Tuning a minibinder against YjcQ

The target is YjcQ, a protein from the Bacillaceae, and the sequence used here may be just one domain of it.

Target sequence: MDNKEKMLHILKAYYDKKMFSKKIEFKETDFEYGRHEAAFYLSNLERDGLLEFDGEVIRTGGQRHPKYNNSVSMIWWSNADITRDGEIELKENGLI

Starting binder, 88 residues: GPVISKEEAIAFLKKMGGIPEKDYQPIINVFEKAVRALDSGEYKDPKDGFLSKVQDAGINMSKKQVLALQALFLEKFKEYEKEKGLNQ

Computed backbone of the complex, before any changes:
């Protein structure tokens, strides 16, 4: 699964949260590089306007990851929500 | 010595509620892993030390439950550091 596919998978989970009241239940083991990889995807989704953050989603802390060059001690997954542009992205990729 | 006794941790978890008993020992292990991460210098901030080990463990908890456990950890870690300093 490439980066785009993983980001769409995360985005779909946020769609399911909004539309079906599902929890975000990603685990460290869902990503080859754990929370540092997940935080990289979340940051890209927010920068591109596909997710919006309400308060702290990514807590900065600890050593920088050598691949993603980020410091992440925790992800508060529930503090983000899908945007209208995120829904359009999912529709354009046939995921909703 | 341990940052929190097993008996005290279990009593807190029972009073807090909402945590299945199968998760009690994993949560106690998070406390000890956080102490080791702080003692080794992997983390400088006790909040980061604790939260990173919560994240690693993957235990299903609400934000409210995590923050309650964080508060307990911070209190116990402060006491732990005092005792460690007195033994130096």
């Amino acid at each position: 699964m490439d980066n785009k596919e993983k980001m769409l998978h995360i985005l779909k989970a946020y769609y399911d949260k909004k539309m079906f009241s599902k929890k975000i239940e990603f685990k460290e083991t869902d990503f080859e590089y754990g929370r540092h990889e997940a935080a990289f995807y979340l940051s890209n989704l927010e920068r591109d306007g596909l997710l919006e953050f309400d308060g702290e989603v990514i807590r900065t802390g600890g050593q920088r990851h050598p691949k993603y060059n980020n410091s992440v001690s925790m992800i508060w997954w529930s503090n983000a929500d899908i945007t209208r542009d995120g829904e359009i992205e999912l529709k354009e990729n046939g995921l909703i | 010595g341990p940052v929190i006794s097993k008996e005290e941790a279990i009593a807190f978890l029972k009073k807090m509620g909402g945590i299945p008993e199968k998760d009690y020992q994993p949560i106690i292990n998070v406390f000890e892993k956080a102490v080791r991460a702080l003692d080794s210098g992997e983390y400088k901030d006790p909040k980061d030390g604790f939260l990173s080990k919560v994240q690693d463990a993957g235990i299903n908890m609400s934000k409210k439950q995590v923050l309650a456990l964080q508060a307990l950890f911070l209190e116990k870690f402060k006491e732990y550091e005092k005792e460690k300093g007195l033994n130096q």

The site consists mostly of target loops, which present R59, S73, M74 and W76, along with the helical residues E28 and R35. The binder meets it mainly through its third and fourth helices. Every structure and outcome here comes from computation rather than an assay. Each variant is compared with the parent sequence, the best design up to that point.

1. The first variant swaps E to D at position 42, a loop site without steady target contact, and K to R at position 63, which rests on the target's W76. The pair is predicted to be very harmful. No reliable pose emerges even though both charges are preserved, and the contacts do not explain why.

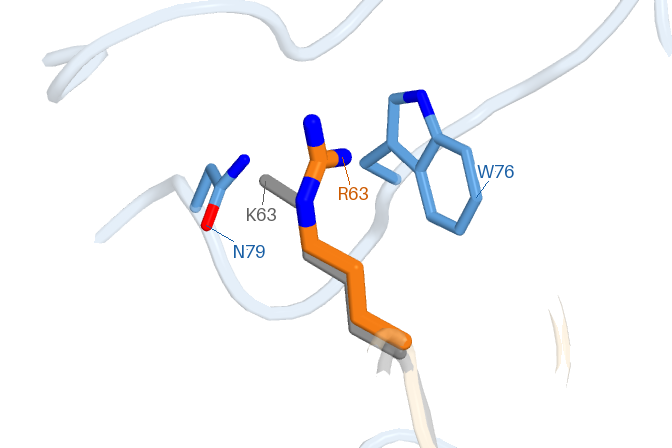
K to R at binder position 63 near W76 and N79, with the old side chain gray, the new one orange and target residues blue. Throughout, dashed lines are the polar contacts of just the one model drawn; some don't hold up in repeat predictions, and the text doesn't count them.

2. Next come D to W at position 48 and N to W at position 60. D48 forms a salt bridge with the target's R59 and a hydrogen bond with its S73, while N60 has no lasting contact. This variant is expected to be a much weaker binder. Its placement is uncertain, plausibly because tryptophan cannot replace the acid's pairing with arginine.

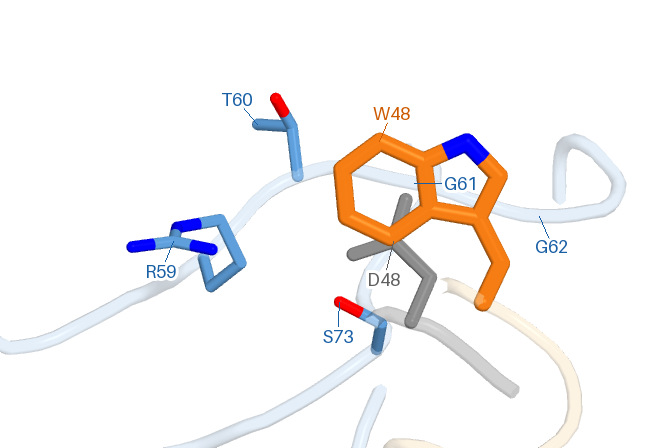
D to W at position 48, beside target residues R59 and S73.

3. This variant has D to E at position 56, where aspartate pairs with the target's R35 near the like-charged E28, and N to F at the unengaged loop position 60. The result is computed to be highly favorable, and it becomes the parent sequence. E56 keeps the salt bridge and packs against E28, while F60 lies on the target's E25, F26 and K27. Longer reach and a ring covering additional surface may both contribute.

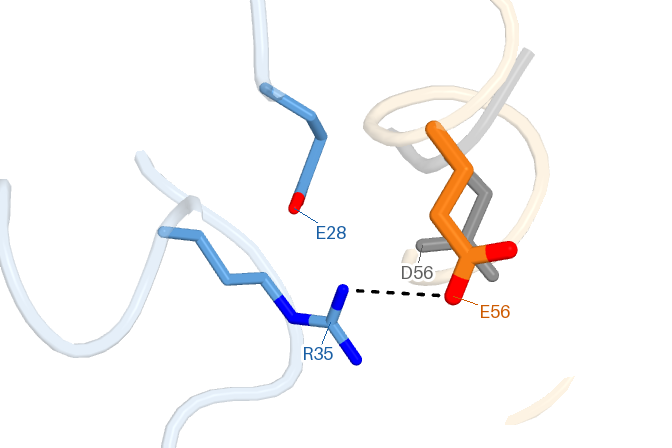
D to E at position 56, with the target's E28 and R35.

4. In helix 3, K to L at position 47 replaces a lysine lying against the target's R59. In helix 4, L to T at position 67 replaces a leucine on its W76. Together they are predicted to be harmful. L47 still touches R59, but the smaller, polar T67 loses W76, a possible cause. The target's R35 also trades its bonds to binder residues Y43 and E56 for hydrogen bonds to S52.

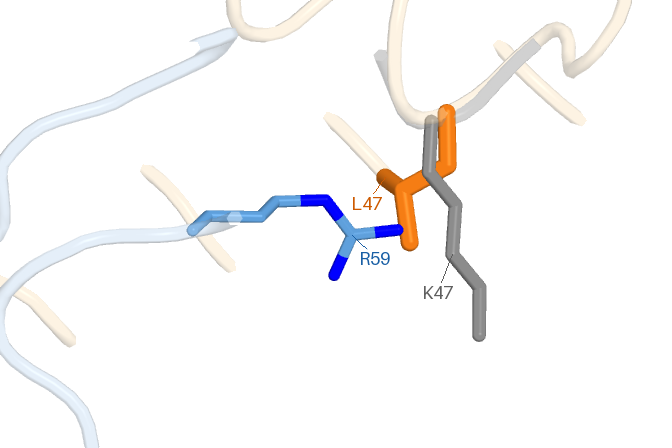
K to L at position 47, next to the target's R59.

5. Here E to R at position 56 reverses a charge facing the target's E28 and R35, and L to I at position 67 reshapes a contact with its W76. A much weaker binder is expected. R56 pairs with E28, but the R35 bridge disappears and I67 loses steady contact. The new charge pair apparently cannot cover those losses.

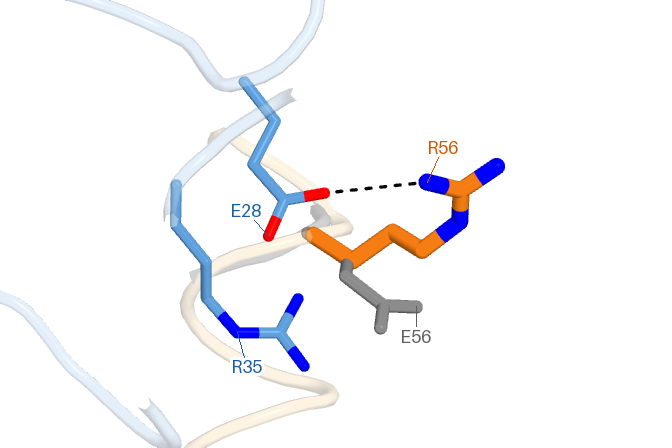
E to R at position 56, shown with target residues E28 and R35.

6. Both swaps fall in helix 3: L to M at position 51, which packs against the target's R59, M74 and W76, and S to E at position 52, which shares a backbone hydrogen bond with its S73. The combination is computed to be strongly unfavorable. No dependable pose is found, perhaps because glutamate crowds the close approach of the backbones.

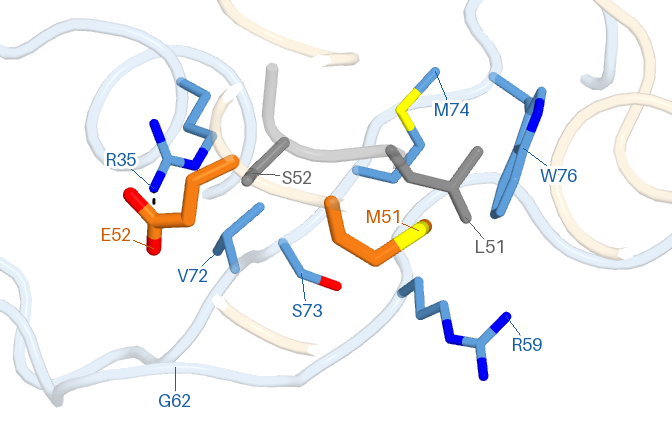
L to M at position 51 and S to E at position 52, near the target's R59, S73, M74 and W76.

7. F to D at position 60 replaces the ring on the target's E25, F26 and K27, while L to F at position 67 enlarges a side chain on its W76. The prediction is that this is harmful. D60 finds a salt bridge to the target's K23, F67 stays on W76, and the binder's K63 gains a hydrogen bond to the target's N79. These polar gains may be worth less than the lost packing.

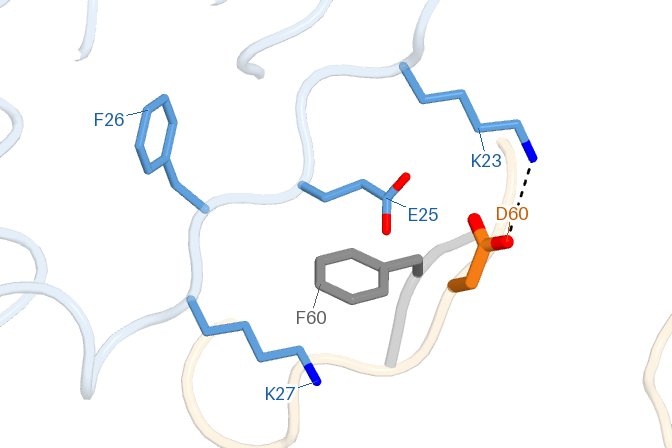
F to D at position 60, with target residues K23, E25, F26 and K27.

8. D to Y at position 48 changes the partner of the target's R59 and S73, and K to N at position 63 shortens a side chain on its W76. This is predicted to be very harmful. The binder has no convincing placement, consistent with a need for the acid at 48, though the shorter N63 could also be responsible.

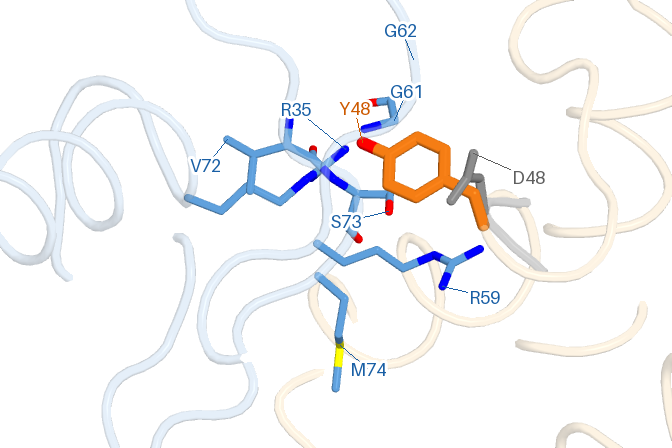
D to Y at position 48, laid onto the parent's pose near the target's R59 and S73.

9. Q to R at position 55 alters a residue that touches the target's E28, R35 and M74 and hydrogen bonds to its I75 backbone. It comes with V to L at position 66, on the target's W76. The variant is expected to bind far more weakly. Its pose is unresolved, and a positive charge beside the target's R35 is one possible reason.

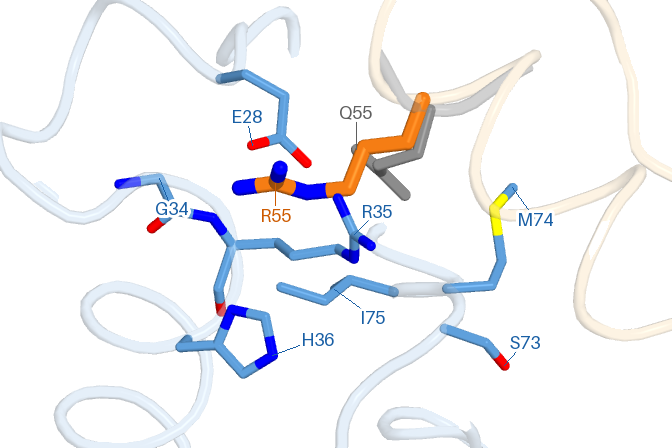
Q to R at position 55, overlaid on the parent's pose with target residues E28, R35, M74 and I75.

10. The swaps are D to Q at position 45, a loop residue paired with the target's R59, and K to F at position 63, on its W76. They are computed to be very unfavorable. Without a trustworthy pose the cause is unclear, although every variant replacing K63 has now had this problem.

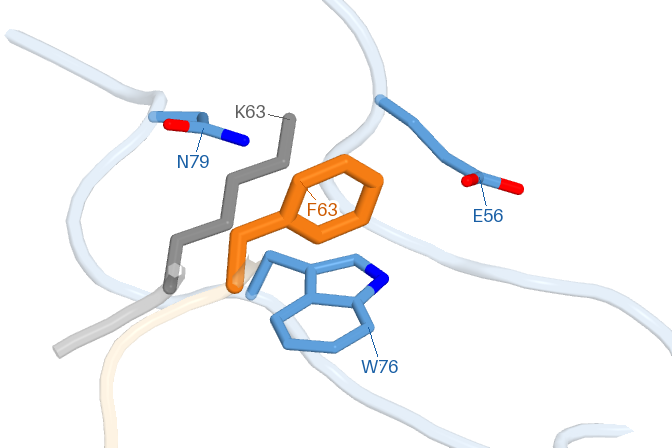
K to F at position 63, near the target's E56, W76 and N79.

11. S to A at position 52 trims the residue against the target's S73. Q to Y at position 55 changes the one touching its E28, R35, M74 and I75. This pair is predicted to be helpful and is carried forward as the parent sequence. A52 keeps the backbone hydrogen bond. Y55 packs on those same neighbors plus the target's K27, and hydrogen bonds to its W77, suggesting that a ring with a polar tip suits this mixed surface. Elsewhere, the binder's V54 gains the target's M74, while D45 gives up its salt bridge.

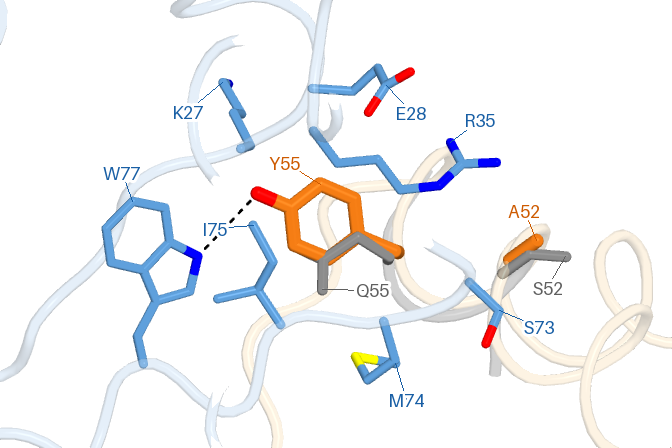
Q to Y at position 55 and S to A at position 52, with target residues including K27, S73, M74 and W77.

12. K to E at position 47, which only grazes the target's R59, accompanies Y to W at position 55, the ring hydrogen bonded to its W77. The expectation is a much weaker binder. Yet E47 bridges to R59, and W55 packs broadly and hydrogen bonds to the target's E28. Losing the bond to W77 may matter, but the contacts do not readily explain so large a drop.

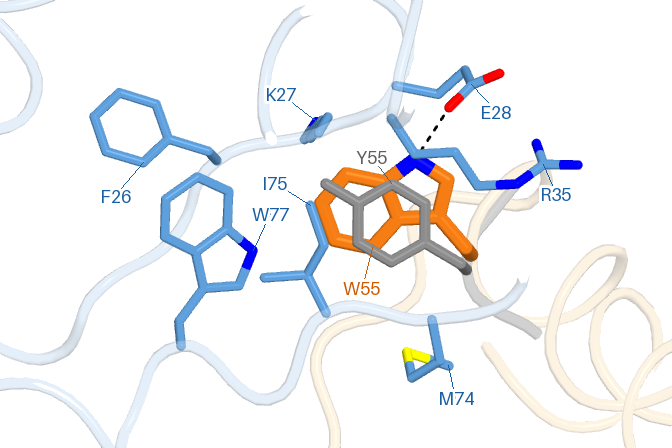
Y to W at position 55, among the target's K27, E28, M74 and W77.

13. Y to Q at position 55 and F to N at position 60 restore two starting residues, replacing rings that together touch the target from E25 to W77. The change is computed to be strongly unfavorable. Q55 retains the target's R35, M74 and I75 backbone, and N60 hydrogen bonds to its K27. The smaller polar side chains probably cover too little surface.

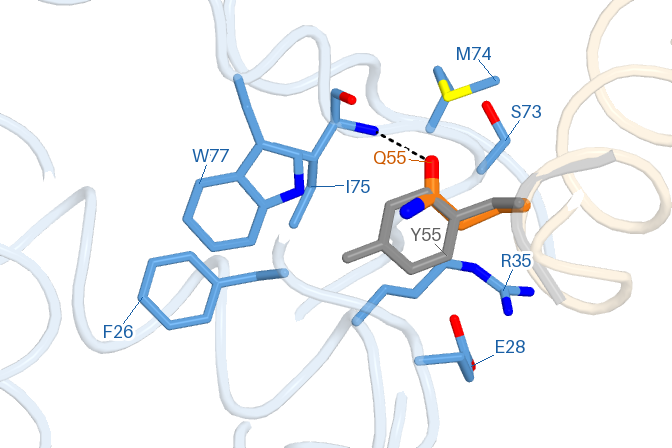
Y to Q at position 55, with target residues R35, M74, I75 and W77.

14. E to F at position 56 replaces the acid paired with the target's R35, alongside V to I at position 66, on its W76. These swaps are predicted to be very harmful. No credible pose results. Phenylalanine cannot form the salt bridge, though added bulk at 66 may also interfere.

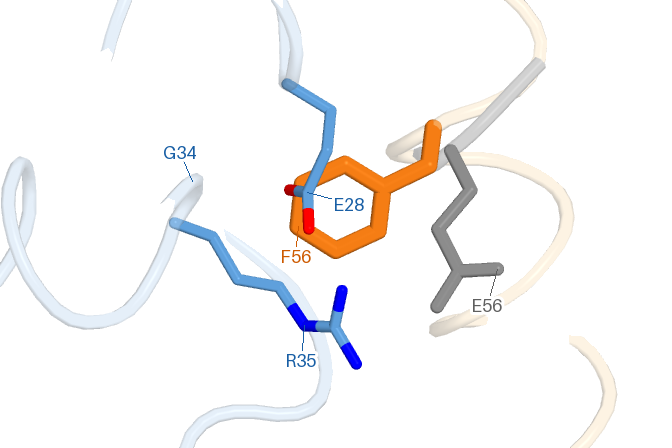
E to F at position 56, placed on the parent's pose beside the target's E28 and R35.

15. Two side chains grow: A to K at position 52, backbone bonded to the target's S73, and L to W at position 67, on its W76. A far weaker binder is expected. The complex is left without a clear arrangement. As with glutamate earlier, a long residue at 52 may not fit, and tryptophan could add crowding.

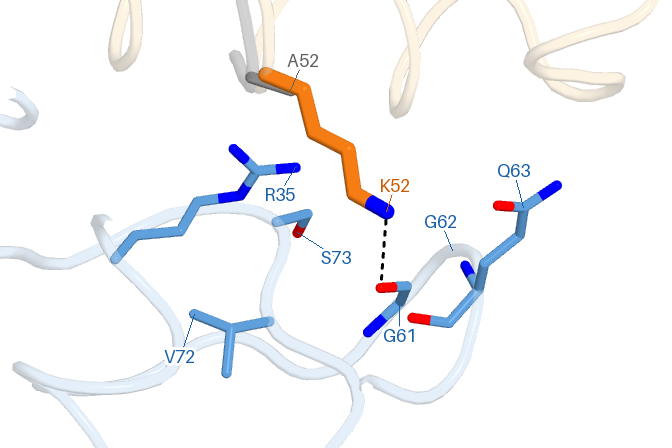
A to K at position 52, near target residues R35, G62 and S73.

16. Y to I at position 43 changes a loop residue that hydrogen bonds to the target's R35 and rests on its G62. Y to F at position 55 changes the partner of its W77. The outcome is computed to be highly unfavorable. I43 loses steady contact, and F55 keeps most of its packing but loses K27 and the W77 bond. Either missing hydroxyl could account for the result.

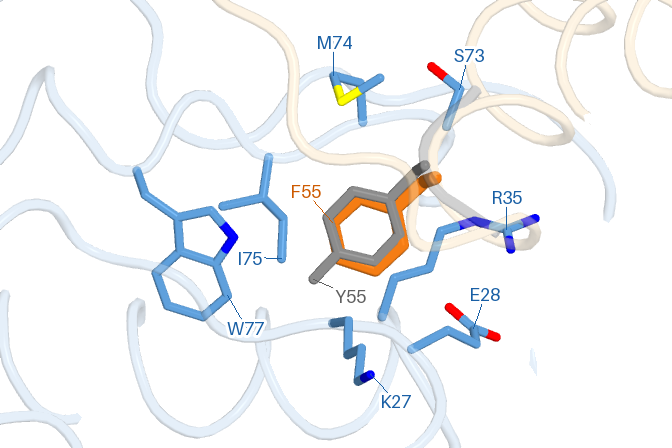
Y to F at position 55, shown with the target's K27, M74, I75 and W77.

The best design is variant 11, which carries A52, Y55, E56 and F60. It has a confidently modelled interface and is predicted to be a much stronger binder than the start.

Final sequence: GPVISKEEAIAFLKKMGGIPEKDYQPIINVFEKAVRALDSGEYKDPKDGFLAKVYEAGIFMSKKQVLALQALFLEKFKEYEKEKGLNQ

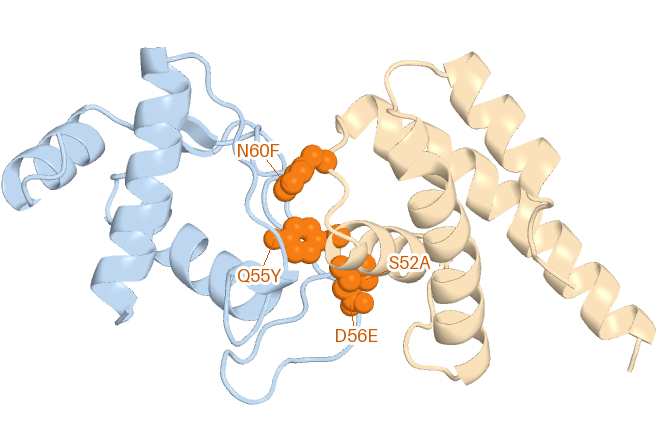
The final complex, with the target pale blue, the binder pale orange and side chains that differ from the start as orange spheres.

Because all swaps come in pairs, each position's role remains an inference. The predictions favor acids at binder positions 48 and 56, facing the target's R59 and R35, and a small residue at 52, where the backbone meets its S73. They favor tyrosines at 43 and 55, hydrogen bonded to the target's R35 and W77, and phenylalanine at 60 against its E25 and K27. Around the target's M74 and W76, they favor keeping the nonpolar L51, V54, V66 and L67, along with the long chain of K63. They argue against removing those acids or hydroxyls, adding bulk at 52, and trading packing for a new salt bridge.